The binding site on the DUF3080 family protein from Aeromonas salmonicida posed a mixed chemical problem. Its largely helical surface combined leucine, isoleucine and aromatic side chains with several arginines, so a binder had to cover nonpolar surface while accommodating positive charge. The starting design was a 64-residue minibinder.

Target sequence: MQRWQEAVASPDHVTASLPPLTDALESLYRSDALPRLLYSLPLATAWLNQISAQLEPLPITTLCPATDPQRQDRLRGAMTHYYARGLQPWLAQLDRQFRQISPSLTALFDNESPPALQAWQTSYASGLESRVWLDFRAATVRHAKAWQGVFLRCEAPAGKPPLLPKSG

Starting binder sequence: MDDEFDEIERLARRIYRAADDDPDDDEYAPPAAMALHAIFMRLYRGGNLPVADRLLEIAERRAR

Each design was made from the best so far, the incumbent, and compared with it. Mutations always refer to the binder. All structures and binding outcomes were computed, not measured.

In silico, A33L/L55I/R64Y lowered affinity for the target. Binder Ala33 in helix 2 had grazed target Tyr82, binder Leu55 in helix 3 had made a backbone hydrogen bond to that tyrosine, and the binder's terminal Arg64 had brushed target Arg85. The variant could not be placed reliably, leaving the cause unresolved.

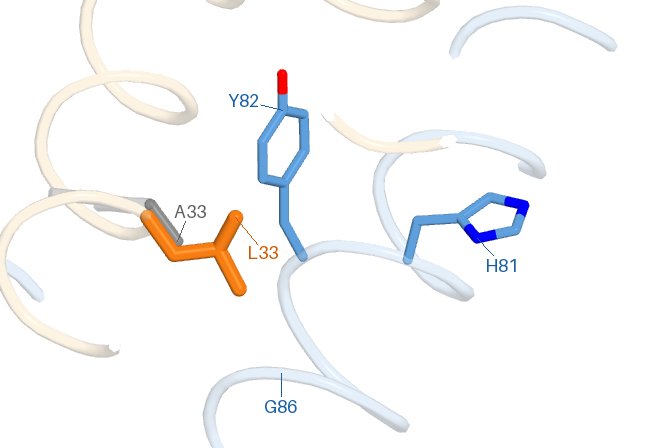
A33L is shown near target His81, Tyr82 and Gly86, with the old side chain gray, the new one orange and target residues blue. The close-ups each come from a single predicted structure, whose polar contacts are dashed; the discussion ignores those that don't recur across predictions.

The L56Y variant was expected to bind more weakly than the incumbent. In helix 3, binder Leu56 had rested on target Gly77 and Tyr82. No dependable pose emerged, but a rigid ring may have fitted less well than leucine against the target helix.

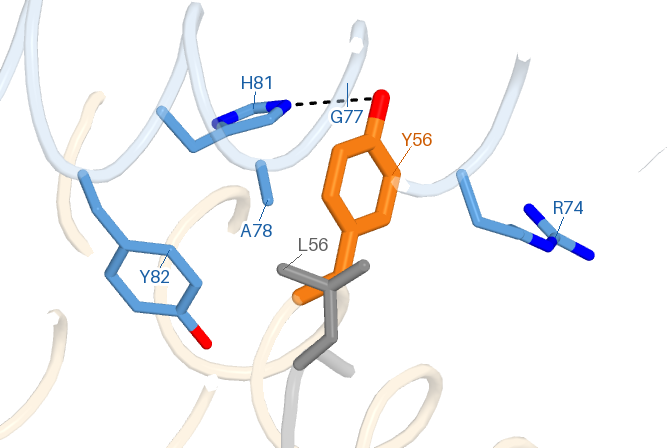
L56Y is shown with target Gly77, Ala78, His81 and Tyr82.

The Y44I/D53E/L55V mutations compromised predicted affinity. Binder Tyr44 in helix 2 had contacted target Leu58, Arg71, Arg74 and Leu75 and hydrogen-bonded to Arg71, while binder Asp53 in helix 3 had formed a salt bridge with target Arg74. Losing the ring, lengthening the acid or shortening binder Leu55 could each have mattered, and the new pose was too uncertain to distinguish them.

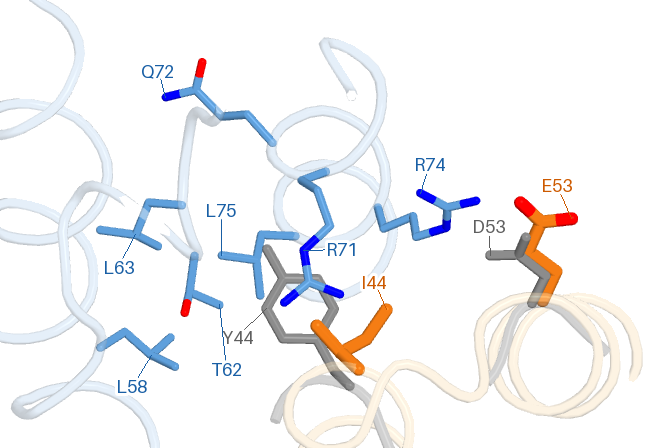
Y44I and D53E are overlaid on the earlier pose near target Leu58, Arg71, Arg74 and Leu75.

Our model estimated that L49E diminished binding. Binder Leu49 in helix 3 had lain against target Arg71 and Arg74. Although glutamate complemented their charge, leucine may have served better by covering their aliphatic stems. No reliable structure was available to check this.

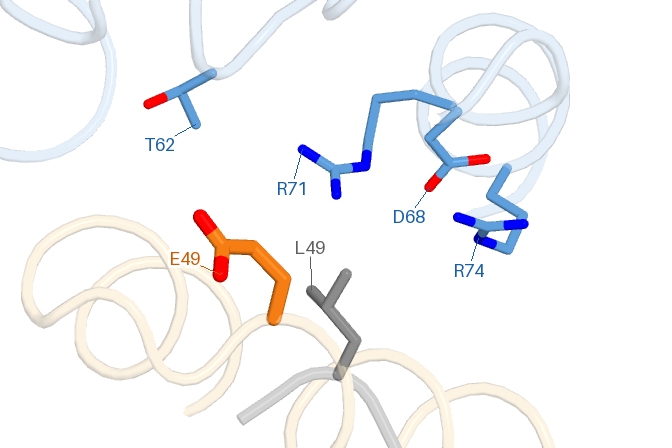
L49E is shown with target Thr62, Arg71 and Arg74.

With M41I, the binder likely ranked alongside the incumbent, which was retained. Binder Met41 in helix 2 had touched target Gln54, Leu55 and Leu75. The position apparently tolerated a branched side chain, although isoleucine's contacts remained uncertain.

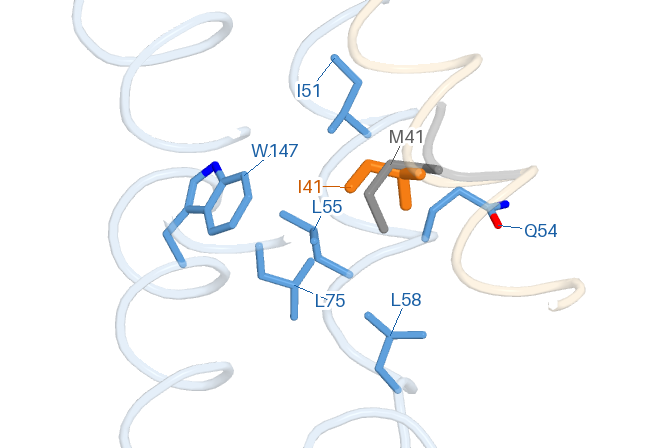
M41I is shown with target Ile51, Gln54, Leu55 and Leu75.

In silico, H37T/A59L reduced affinity. Binder His37 in helix 2 had sat among target Ile51, Tyr82 and Trp147, and binder Ala59 in helix 3 against the same tyrosine. Threonine might have left a gap, or leucine caused crowding, but the complex was not modelled with confidence.

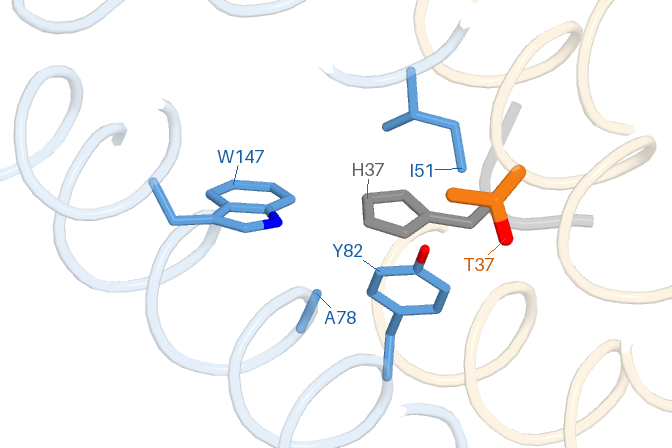
H37T is shown with target Ile51, Tyr82 and Trp147.

The A59M variant was expected to bind less tightly than the incumbent. Its pose was also uncertain, but this single mutation suggested that the space between binder Ala59 and target Tyr82 suited a methyl group better than a longer chain.

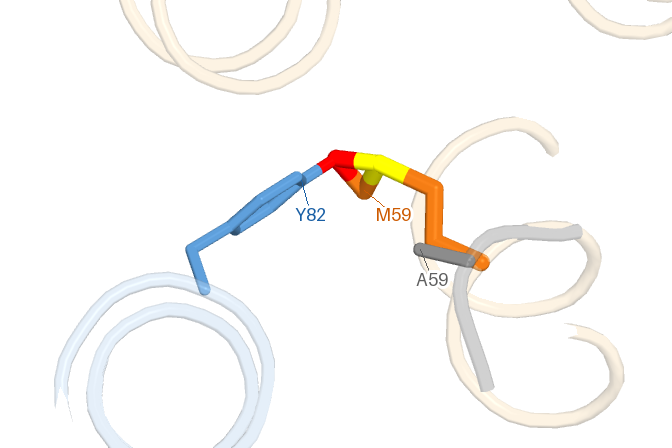
A59M is shown beside target Tyr82.

The H37Y mutation boosted predicted affinity, and this design became the incumbent. Binder Tyr37 kept histidine's contacts with target Ile51, Tyr82 and Trp147, reached Tyr83, Leu87 and His143 as well, and hydrogen-bonded to His143 and Trp147. The larger ring probably filled this aromatic pocket more completely, with its hydroxyl engaging the pocket's ring nitrogens.

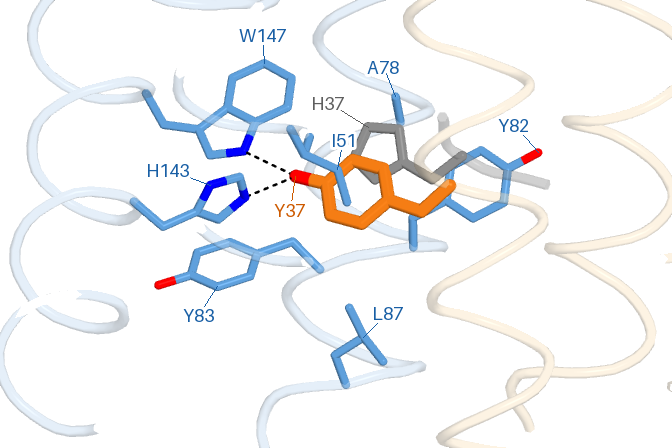
H37Y is shown among target Ile51, Tyr82, Tyr83, Leu87, His143 and Trp147.

Our model estimated that F40L/R45S/E60I weakened binding. In binder helix 2, Phe40 had covered target Ala78 and Tyr82, and Arg45 had touched target Leu58. Binder Glu60 in helix 3 had lain against target His81. The shorter replacements may have given up useful surface, but no trustworthy pose was obtained.

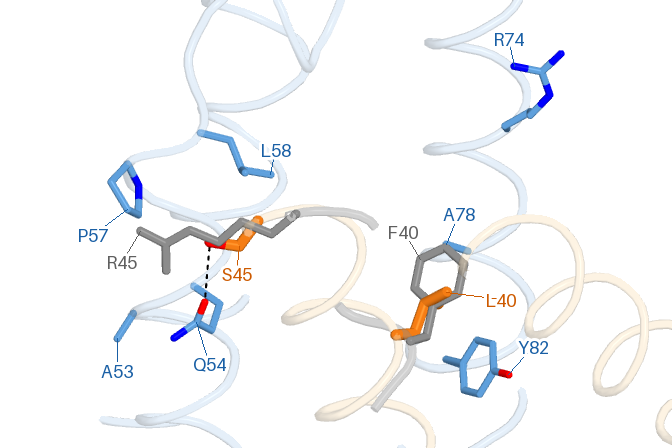
F40L and R45S are shown near target Gln54, Leu58, Ala78 and Tyr82.

With A35P/M41T/L49F, the binder likely ranked far above the incumbent, and all three mutations were carried forward. In binder helix 2, Pro35 only grazed target Trp47, which alanine had packed against, and Thr41 kept target Ile51, Gln54 and Leu55 but lost Leu75 and Trp147. Binder Phe49 remained on target Arg71 and exchanged Arg74 for Thr62.

In the loop before helix 2, binder Asp26 gained a salt bridge to target Arg36, and binder Tyr28 reached target Ala33 and Leu37. Binder Tyr44 lost its hydrogen bonds to target Arg71. These shifts suggested that the binder had settled differently, but no single mutation could be credited.

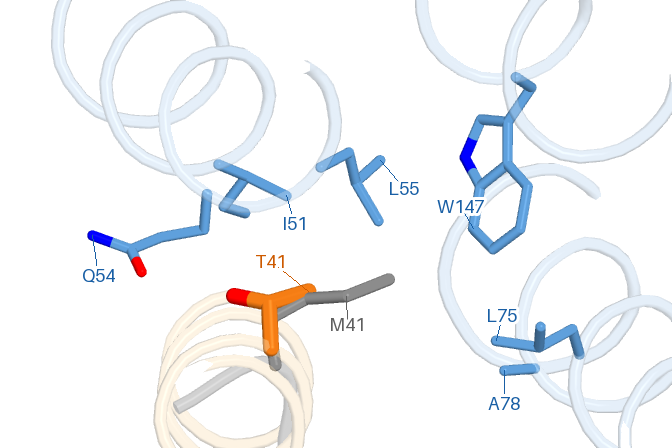
M41T is shown with target Ile51, Gln54, Leu55, Leu75 and Trp147.

In silico, L56F lowered affinity. Binder Phe56 kept leucine's contacts with target Gly77, Ala78 and Tyr82 but traded Arg74 for His81. Binder Leu55 lost its backbone hydrogen bond to target Tyr82, and binder Glu60 left target His81. As with tyrosine, a ring here seemed too bulky, perhaps displacing helix 3.

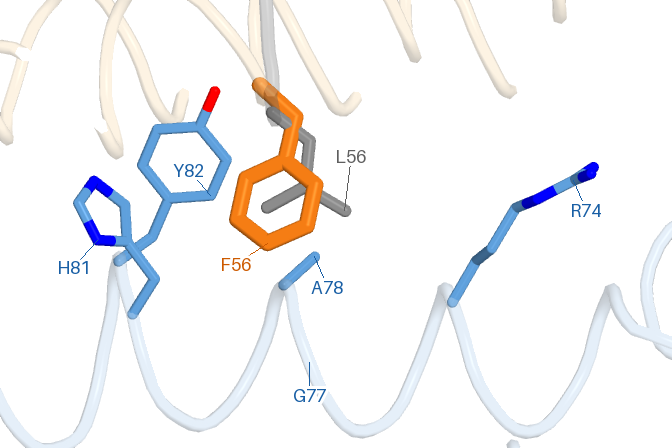
L56F is shown with target Arg74, Gly77, Ala78, His81 and Tyr82.

The E27M/M34K variant was expected to bind far more weakly than the incumbent. Binder loop residue Glu27 had only skimmed the target, whereas methionine touched target Gln97 and made a backbone hydrogen bond to Trp90. In helix 2, binder Met34 had nestled among target Trp47, Leu87 and Trp90, and lysine lost the Leu87 contact. Binder Ala29 also lost its backbone hydrogen bond to target Trp90. A charge in this nonpolar patch was a plausible cause, though it was not tested alone.

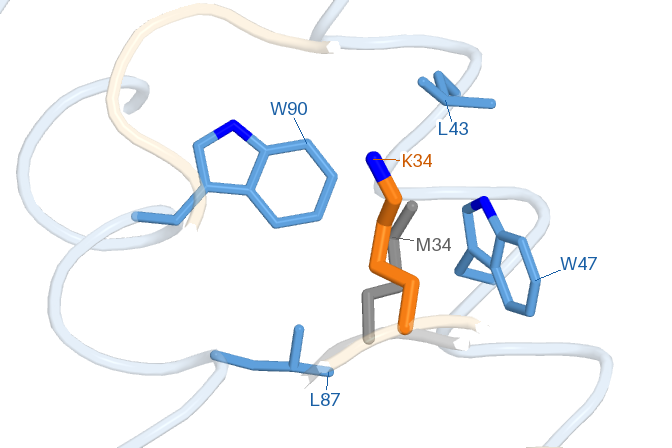
M34K is shown with target Leu43, Trp47, Leu87 and Trp90.

The Y28H/F40W mutations severely compromised predicted affinity. Binder His28 preserved tyrosine's contacts, including hydrogen bonds to target Ser40, Trp90 and Gln97. Binder Trp40 added target Leu75 and Trp147 to phenylalanine's partners, but binder Ala38, Thr41 and Leu56 lost target Ile51, Leu55 and Arg74, respectively. The indole may have wedged the helices apart, although the contacts did not clearly explain so large a decline.

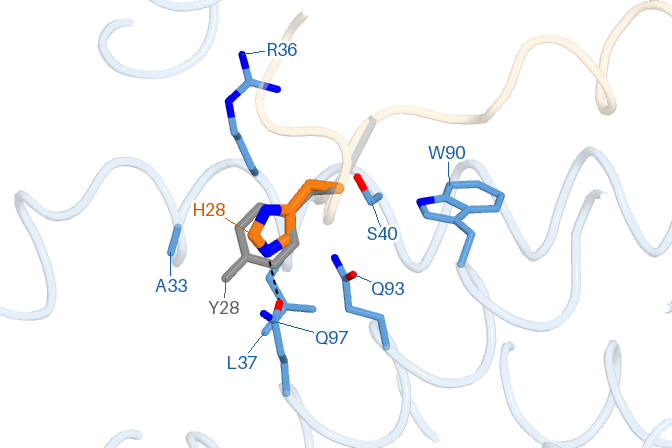
Y28H is shown with target Ala33, Arg36, Leu37, Ser40, Trp90 and Gln97.

Our model estimated that F49K/A63Y greatly diminished binding. Binder Phe49 had covered target Thr62 and Arg71, while binder Ala63, at the end of helix 3, had brushed target His81 and Arg85. Lysine may have been repelled by target Arg71, but the pose was unreliable and tyrosine's role unknown.

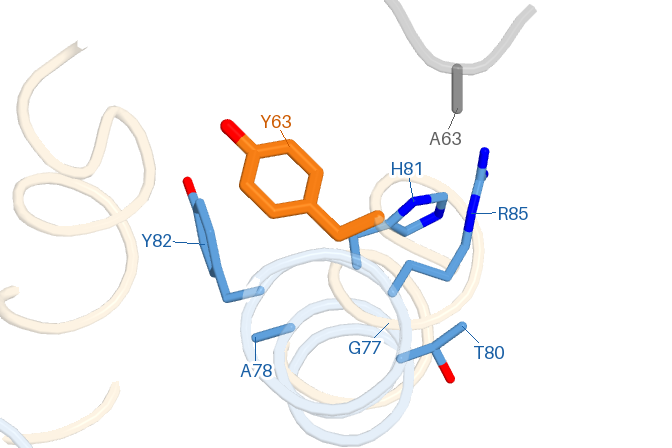
A63Y is overlaid on the earlier pose near target His81, Tyr82 and Arg85.

With A29M/M34K/A59M, the binder likely ranked far below the incumbent. Binder loop residue Ala29 had made a backbone hydrogen bond to target Trp90. No credible pose was found, but the other two mutations had appeared in poorer designs before, again suggesting misplaced charge near target Trp47 or crowding at target Tyr82.

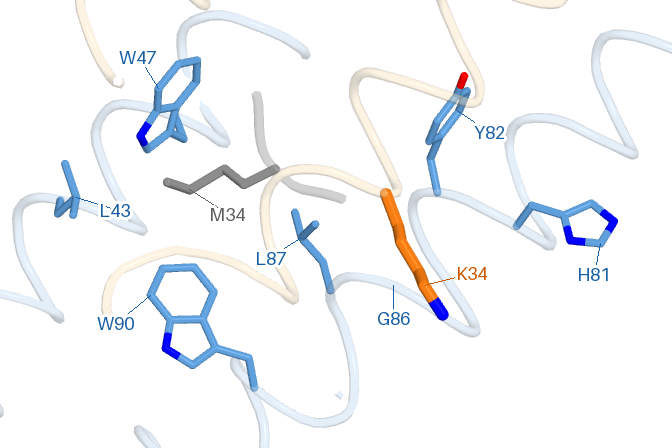
M34K is overlaid on the earlier pose near target Trp47, Leu87 and Trp90.

In silico, Y37F/Y44S sharply lowered affinity. Binder Phe37 occupied the same pocket as tyrosine but, lacking the hydroxyl, lost the hydrogen bonds to target His143 and Trp147. Binder Ser44 gave up the ring's packing on target Arg71 and Leu75 and merely grazed Leu58 and Thr62. Either loss could have contributed.

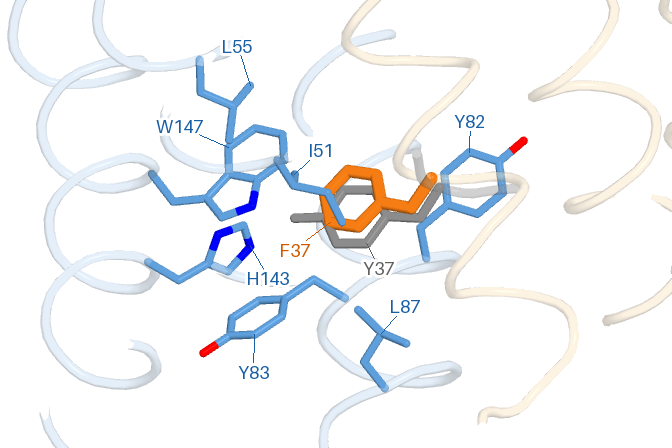
Y37F is shown with target Ile51, Tyr82, Tyr83, His143 and Trp147.

The A38K/D53W/L56H variant was expected to bind much more weakly than the incumbent. Lysine put a charge in helix 2 where binder Ala38 had met target Trp47 and Ile51. Tryptophan removed the acid paired with target Arg74, and histidine placed another ring at binder position 56. All were plausible liabilities, but the structure was too uncertain to assess them.

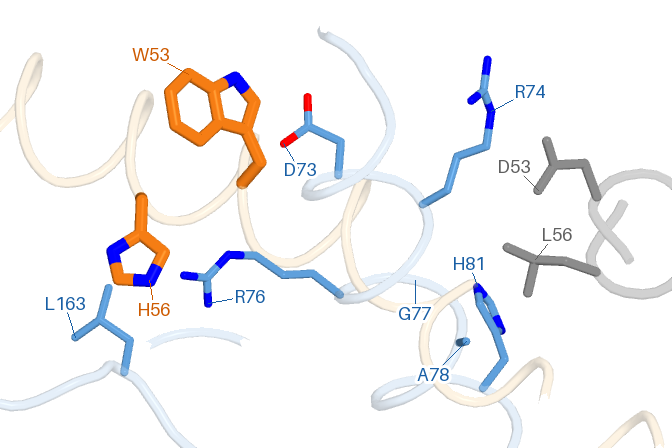
L56H and D53W are overlaid on the earlier pose near target Arg74, Gly77, Ala78 and His81.

The Y44F/A63D mutations boosted predicted affinity, and both were kept. Binder Phe44 retained target Arg71 and Leu75 and added Leu58 and Thr62, suggesting that the hydroxyl was dispensable here. Where alanine had made only glancing contact, binder Asp63 formed a salt bridge and a backbone hydrogen bond with target Arg85, plus a hydrogen bond with His81. Binder Thr41 lost target Gln54 and Leu55. Better packing and charge pairing could both have helped.

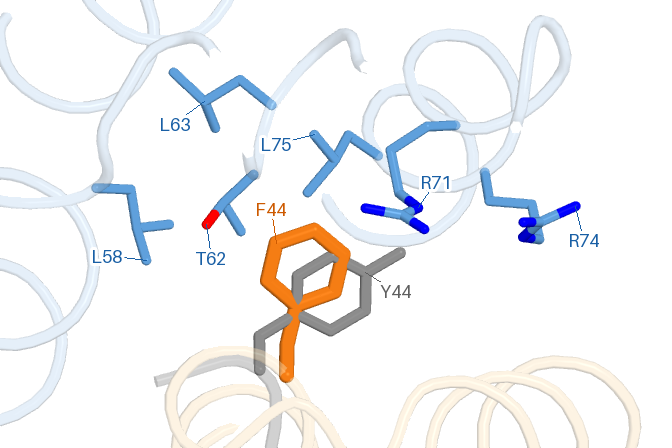
Y44F is shown with target Leu58, Thr62, Arg71 and Leu75.

This design, A35P/H37Y/M41T/Y44F/L49F/A63D, was the best overall. It had a confidently modelled interface and was predicted to bind far better than the starting design.

Final binder sequence: MDDEFDEIERLARRIYRAADDDPDDDEYAPPAAMPLYAIFTRLFRGGNFPVADRLLEIAERRDR

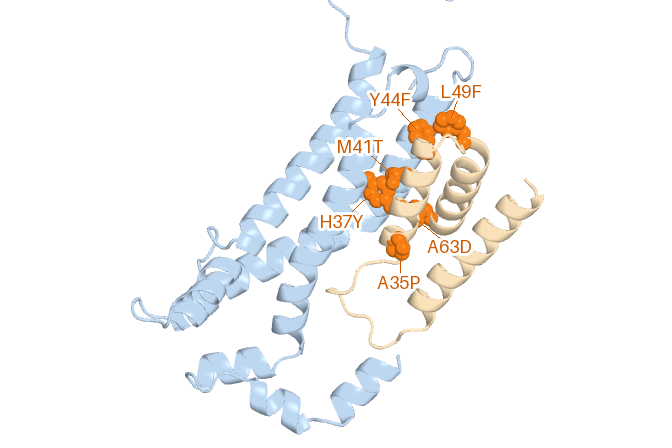
The final complex is shown with the target pale blue, the binder pale orange and side chains that differ from the start as orange spheres.

The predictions favored a nonpolar core with acids at its edges. The clearest preference was for tyrosine at binder position 37, filling the pocket beside target Tyr82 and hydrogen-bonding to His143 and Trp147. Single mutations also supported leucine at binder position 56 and alanine at 59.

Less direct evidence favored binder Met34 and Ala38 against target Trp47, Phe40 against target Ala78 and Tyr82, and Phe44 and Phe49 around target Thr62 and Arg71. The binder loop bearing Tyr28 lay along target Arg36 and Trp90, while binder Asp26, Asp53 and Asp63 paired with target Arg36, Arg74 and Arg85, respectively.

The predictions disfavored rings at binder position 56, longer side chains at 59 and glutamate at 49. Judging from combined mutations only, lysine at 34, 38 or 49, leucine or tryptophan at 40, and loss of the ring at 44 were also best avoided.